# Nanobody variants against a Collinsella RelE/ParE family toxin

The target was a type II toxin-antitoxin system RelE/ParE family toxin from Collinsella.

Target sequence: MRSVVYADNFADNVAAIYSHRVLSLLDRRLAAIESHPFIGNPNVRPSLTERFGPTLRTFPVPPYTIVYRYDDERDRLEFLSLPYDHSVW

Starting nanobody, numbered sequentially: EVQLVESGGGLVQPGGSLTLSCAASGSTSGINLTAWYRQAPGKKRELVAGILSVGLKQYMDSVKGRFTISRDNAKNSVYLQMNSLRAEDTAVYYCAAVSDGGGELSDYWGQGTLVTVSS

Computed backbone of the complex, before any changes:
């Protein structure tokens, strides 16, 4: 059974978003990832790997990017961060 | 189209609790976000709490730890449990839904329910 976790940092990032357009798009992308965890780009910046460990994927929700990890062995999906425009992450 | 009906507002003492309900009807399958907003006299409407269709919740800082948003899909209803109420929580509370069920983004609003926190 797939478990889905939203890390506190991810939830805090979402709480700062007031645009209904961005939130609606975010919801669609989260649902898509929860159904197909491998759709995100596995080619991530080294700074993200240093912070969150290996096996990360990203998926855009402009002006933000979803950073998540999928552990296939445990069927565990973890949403880690939602950085703005790649400028920090 | 979506219709939203709020209920549960009232007068309560500081430190008290209330539960607000938002019942949705109509074309509800396309709702991506249901949220509670509030507006106090002379202030702009502000987001209080929201819940995405995937279940992710968001809260404004001043209500974290005191308010809890939840959803009952069988009843097409979203709830706001408000605990440890303060005078500054006095406002008209509005339920809003964001839907893309017609291929375009649409916002729907309820009529509001008054919450008064007063000694």
């Amino acid at each position: 059974m797939r478990s889905v976790v939203y890390a506190d940092n991810f939830a805090d990032n979402v709480a700062a978003i007031y645009s209904h357009r961005v939130l609606s798009l975010l919801d669609r992308r989260l649902a898509a990832i929860e159904s197909h965890p491998f759709i995100g780009n596995p080619n991530v910046r080294p700074s993200l790997t240093e912070r969150f460990g290996p096996t990360l994927r990203t998926f855009p929700v402009p002006p933000y990017t979803i950073v998540y990890r999928y552990d296939d062995e445990r069927d565990r999906l973890e949403f880690l961060s939602l950085p703005y425009d790649h400028s920090v992450w | 189209e979506v219709q939203l009906v709020e209920s549960g507002g009232g007068l309560v003492q500081p430190g008290g609790s209330l539960t607000l309900s938002c019942a949705a009807s109509g074309s509800t399958s396309g709702i991506n976000l249901t949220a509670w907003y509030r507006q106090a006299p002379g202030k702009k409407r502000e987001l209080v709490a929201g819940i995405l269709s995937v279940g992710l919740k968001q809260y404004m800082d001043s209500v974290k730890g005191r308010f809890t948003i939840s959803r009952d899909n069988a009843k097409n209803s979203v709830y706001l449990q408000m605990n440890s109420l303060r005078a500054e929580d006095t406002a008209v509370y509005y339920c809003a839904a964001v839907s893309d069920g017609g291929g375009e983004l649409s916002d729907y609003w309820g009529q509001g329910t008054l919450v008064t926190v007063s000694s």

All structures and binding outcomes described here were predicted computationally, not measured.

## L33Y

The first swap replaced binder L33 in CDR1, which rested against target L23. Predicted binding was far stronger, and the variant became the baseline. Y33 kept L23 and also reached target H20, suggesting that in this background a ring covered the helix better.

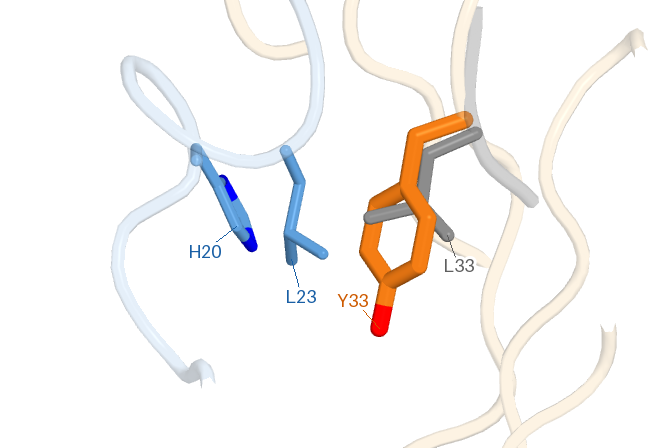
L33Y, with the old side chain gray, the new one orange, and target H20 and L23 blue. Dashes in these pictures mark polar contacts in a single prediction; the description keeps to bonds found in a majority of the models.

## Y33T + S53T + V98M + D107E

Binder Y33 and the CDR3 residues V98 and D107 all met target H20, while S53 in CDR2 hydrogen-bonded to target D27. Replacing them was expected to reduce affinity sharply. T33 formed new hydrogen bonds, but E107 only grazed H20 and binder Y37 lost its bond to it. Disruption around that histidine may have outweighed the gains.

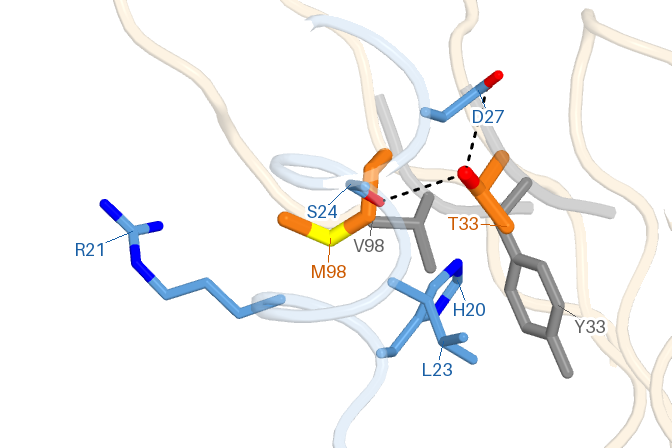
Y33T and V98M near target H20, S24 and D27.

## Y33P

Proline replaced binder Y33, which lay against target H20 and L23. This was predicted to diminish binding greatly. No reliable pose emerged, perhaps because proline restricted the CDR1 backbone.

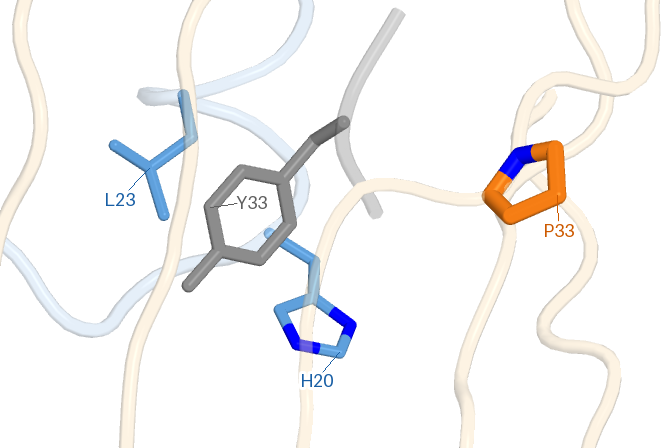
Y33P overlaid on the baseline pose, with target H20 and L23.

## S53R + V54R

Binder S53 and V54 both hydrogen-bonded to target D27 through their backbones, and V54 touched target L30 and A31. With two arginines, predicted binding was weaker. Both formed salt bridges to D27, and R54 another to target E34, but the backbone bonds disappeared. Charge pairing apparently could not replace that close fit.

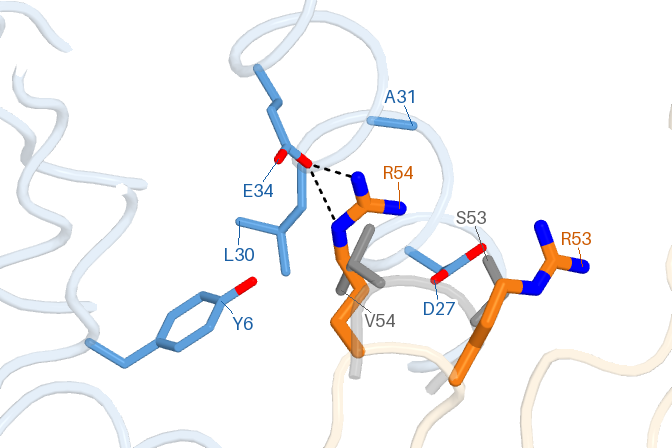
S53R and V54R beside target D27, L30, A31 and E34.

## V54F

This step enlarged binder V54, which sat against target L30 and A31. The swap was expected to reduce affinity substantially. The binder could not be placed confidently, possibly because the rigid ring crowded the loop's approach to target D27.

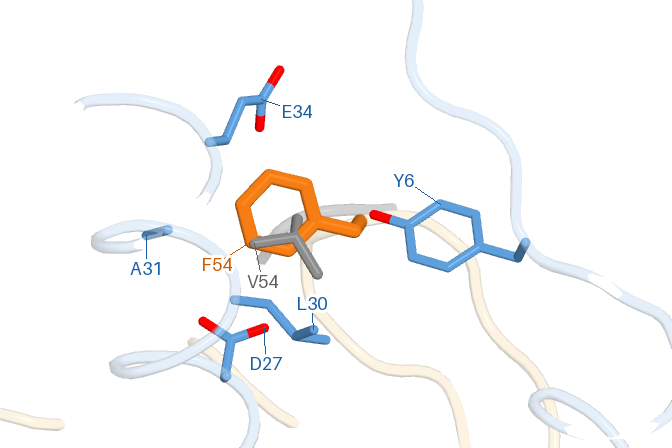
V54F with target Y6, D27, L30, A31 and E34.

## Y33L + L56Y + Q58H + D100L

In the baseline, binder Y33 touched target H20 and L23, and L56 touched target Y6, F10 and V14. Binder Q58 bonded to the target backbone, and D100 paired with target R28. Predicted binding was much weaker after the swaps. The binder adopted another pose, with Y56 at target N43 and H58 at target F38, so the new contacts said little about the original site.

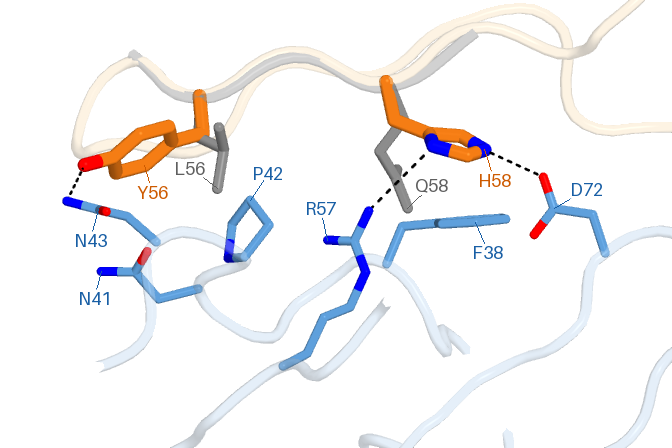
L56Y and Q58H near target F38, N43, R57 and D72, with the old binder overlaid on the new pose.

## D100Q

Glutamine replaced binder D100 in CDR3, the salt-bridge partner of target R28. Predicted binding was essentially unchanged, and the baseline stayed. Q100 still touched R28 and hydrogen-bonded to target S24, suggesting that the charge was dispensable.

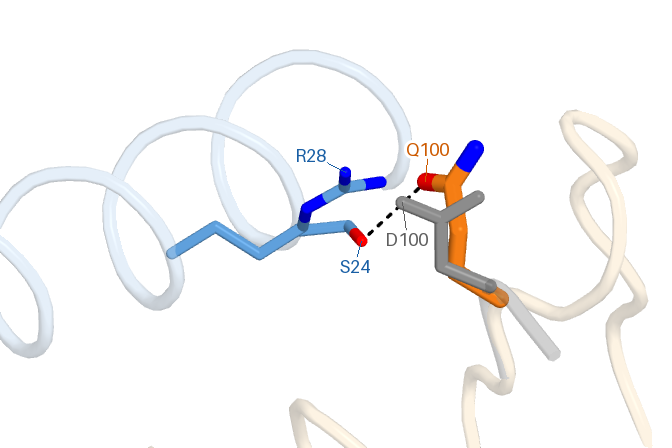
D100Q with target S24 and R28.

## D100L + D107E

This step changed binder D100, paired with target R28, and D107, hydrogen-bonded to target H20. The combination was predicted to boost binding and became the baseline. L100 settled against target S24 and L25, while E107 kept the H20 bond and also packed against that residue. Nonpolar contact and a longer acidic side chain may both have helped, though neither was isolated.

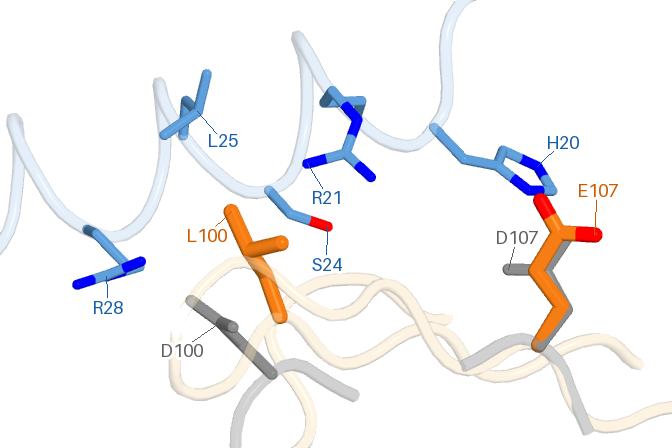
D100L and D107E beside target H20, S24, L25 and R28.

## L56A

Binder L56 in CDR2, which contacted target Y6, F10 and V14, was trimmed to alanine. Expected affinity held level, and the swap was not kept. A56 touched only Y6, but binder V54 gained a backbone hydrogen bond to Y6, possibly offsetting the lost packing.

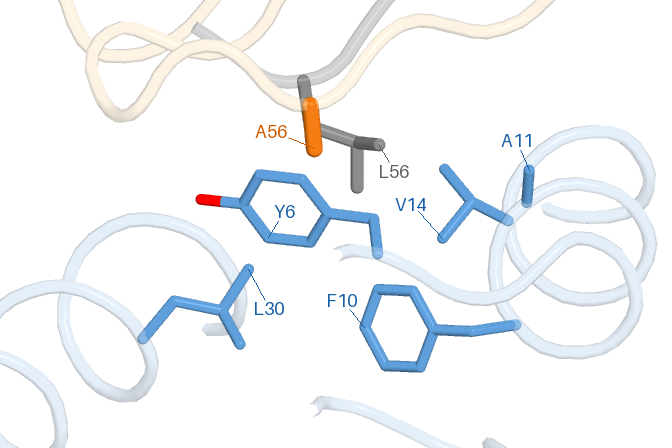
L56A with target Y6, F10 and V14.

## S53Y + Y59D + V98Q + L105Q

Binder S53 bonded to target D27, Y59 brushed target A15, and V98 and L105 lay against target H20, with L105 also reaching target R21. Together the swaps were predicted to diminish binding severely. Both glutamines found hydrogen bonds, but Y53 kept only the backbone bond to D27, and binder E107 lost H20. Polar side chains may have been poor substitutes for nonpolar cover around the histidine.

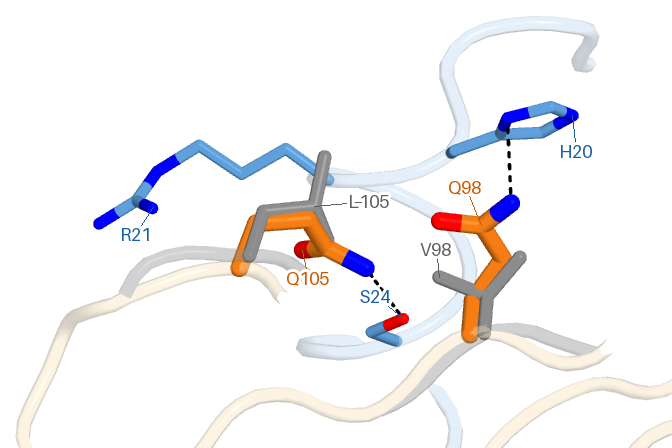
V98Q and L105Q near target H20, R21 and S24.

## V54Y + Y59I

Binder V54 packed against target L30, A31 and E34, whereas Y59 scarcely reached target A15. Predicted binding was weaker with this pair. Y54 retained the valine's contacts and added a hydrogen bond to E34, while binder K64 lost its salt bridge to target D12. These mixed changes did not clearly explain the result.

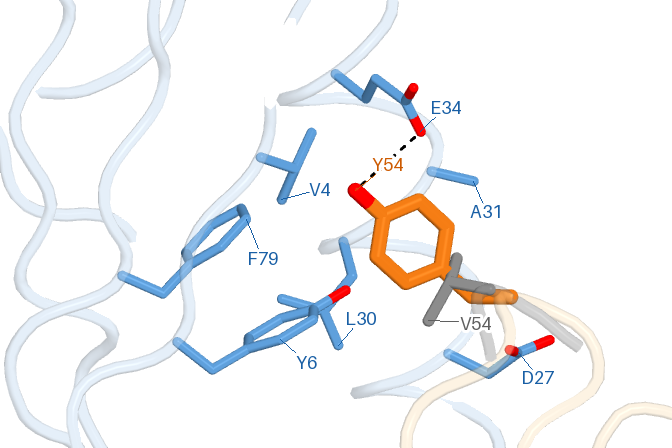
V54Y among target Y6, D27, L30, A31 and E34.

## L52I + S53G + L100I + L105I

Binder L52 touched target L23, L26 and D27, and S53 bonded to D27. In CDR3, L100 met target S24 and L25, and L105 met target H20 and R21. The swaps were expected to reduce affinity greatly. No dependable pose resulted; branching near the backbone and a flexible glycine may have unsettled the loops.

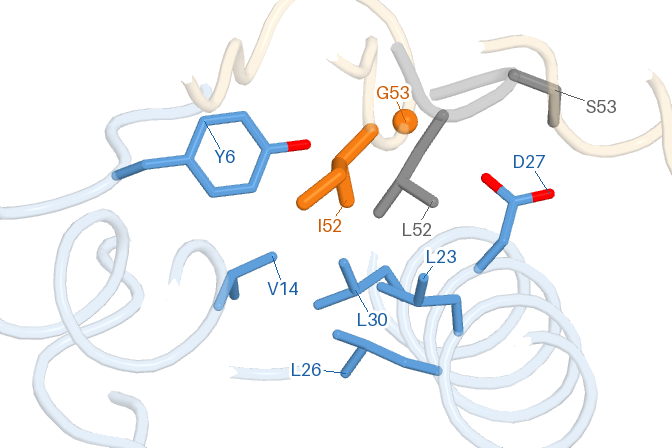
L52I and S53G overlaid on the baseline pose, near target L23, L26 and D27.

## L52V + V54Y

This step shortened binder L52, beside target L23, L26 and D27, and enlarged V54, beside target L30, A31 and E34. Predicted binding was far weaker, and the pose was uncertain. Because Y54 had been accommodated alongside Y59I, suspicion fell on L52V or its combination with the ring.

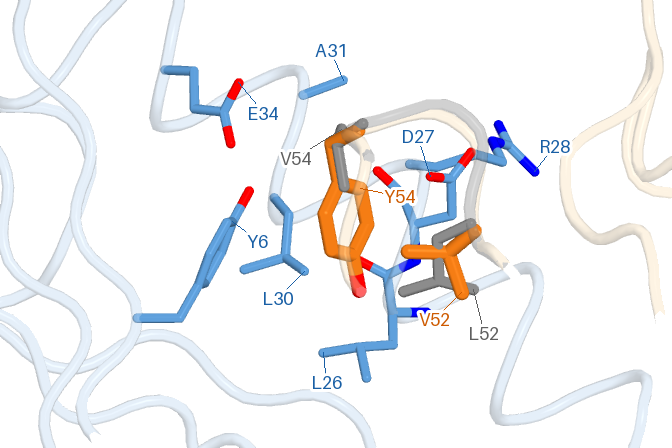
L52V and V54Y overlaid on the baseline pose, near target L26, D27 and L30.

## Y33F + L56A + K57T + Q58F

Binder Y33 touched target H20 and L23, and L56 touched target Y6, F10 and V14. Binder K57 had no stable partner, while Q58 bonded to the backbone of target V14 and I17. The set was expected to enhance affinity and became the baseline.

F33 kept the tyrosine's contacts, A56 touched Y6, and T57 grazed target A11. F58 traded hydrogen bonds for packing on target V14 and A15. A ring plausibly suited that nonpolar patch, and L56A alone had been neutral, but no single swap could be credited.

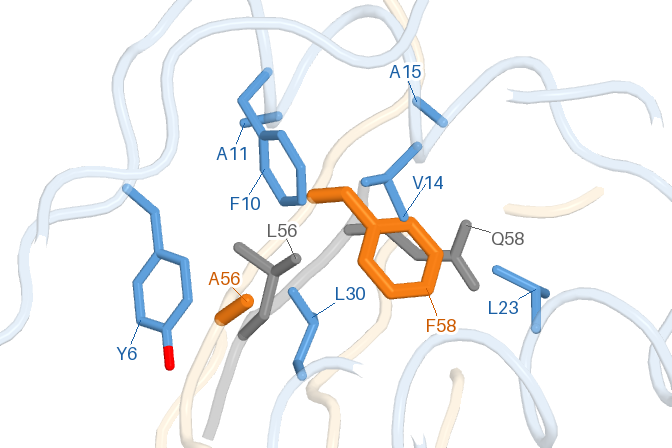
L56A and Q58F beside target Y6, V14 and A15.

## F33H + E107Q

Binder F33 and E107 both contacted target H20, the latter with a hydrogen bond. Their replacement was predicted to diminish binding steeply. H33 bonded to H20, but Q107 hardly reached it and binder Y37 lost its bond. The histidine may have preferred its earlier partners, including a carboxylate acceptor.

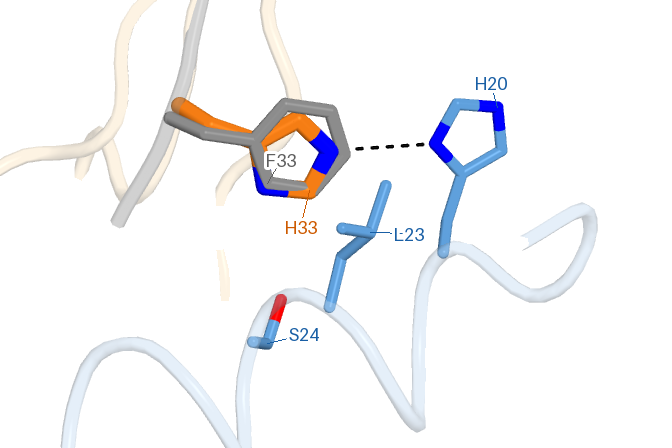
F33H with target H20, L23 and S24.

## F33L

Binder F33, against target H20 and L23, reverted to the starting leucine. Predicted binding was about the same, and F33 stayed. L33 touched only L23. The ring's early advantage therefore seemed to depend on context, perhaps because binder L105 and E107 now also packed against H20.

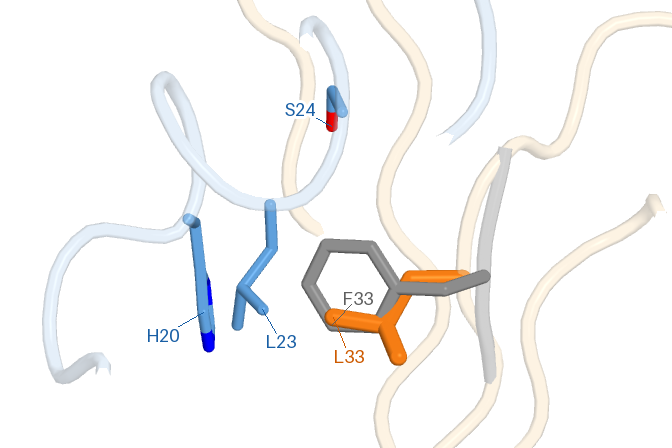
F33L beside target H20, L23 and S24.

## S53A + L100Y

Binder S53 bonded to target D27 through both backbone and hydroxyl, and L100 touched target S24 and L25. The swaps left expected affinity similar and were not adopted. A53 kept the backbone bond, while Y100 contacted target R21, L25 and R28. The serine hydroxyl appeared dispensable, although Y100 could have compensated.

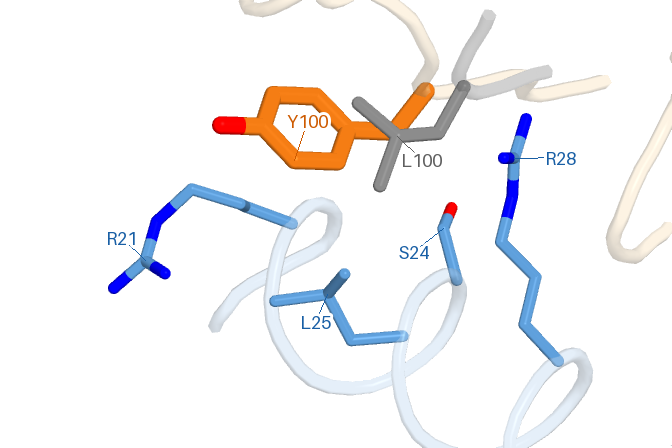
L100Y with target R21, S24, L25 and R28.

## G55Y + V98P + L100I + G103V

Binder G55 skimmed target Y6, V98 touched target H20, L100 met target S24 and L25, and the G103 backbone bonded to target R21. Predicted binding was much weaker after this step. No trustworthy pose emerged, possibly because removing glycines and adding proline prevented the loops from taking their earlier shapes.

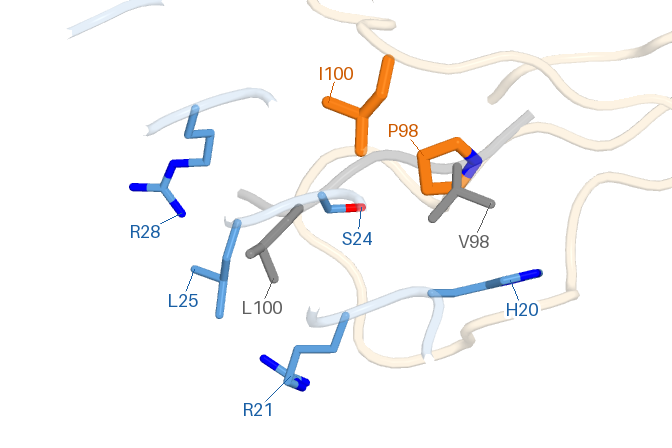
V98P and L100I overlaid on the baseline pose, near target H20, S24 and L25.

## L33F + L56A + K57T + Q58F + D100L + D107E

The best design overall carried these swaps relative to the start. Its predicted binding was far stronger, and its interface was modelled confidently.

Final sequence: EVQLVESGGGLVQPGGSLTLSCAASGSTSGINFTAWYRQAPGKKRELVAGILSVGATFYMDSVKGRFTISRDNAKNSVYLQMNSLRAEDTAVYYCAAVSLGGGELSEYWGQGTLVTVSS

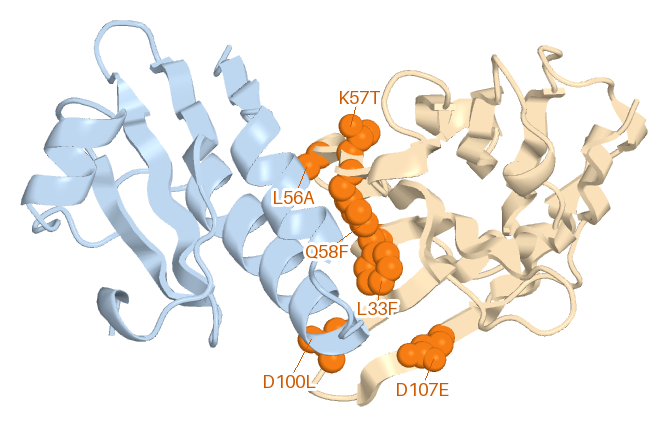
The final complex, with the target pale blue, the binder pale orange and the changed side chains as orange spheres.

The predictions favored a binder that held the target helix at both H20 and D27. Around H20, they favored hydrogen bonds from binder Y37 and an acidic residue at 107, with nonpolar side chains at 33, 98 and 105. A ring at 33 helped early, though leucine later sufficed. At D27, they favored backbone bonds from small binder residues at 53 and 54, supported by N32 and L52.

The preferred designs also placed binder F58 on target V14 and A15, and a hydrophobic residue at 100 on target L25, while binder position 56 tolerated alanine. The predictions argued against proline at 33 and bulk at 54. Less certainly, since the swaps came in groups, they disfavored β-branched residues at 52, polar replacements for the packing around H20, and removal of loop glycines.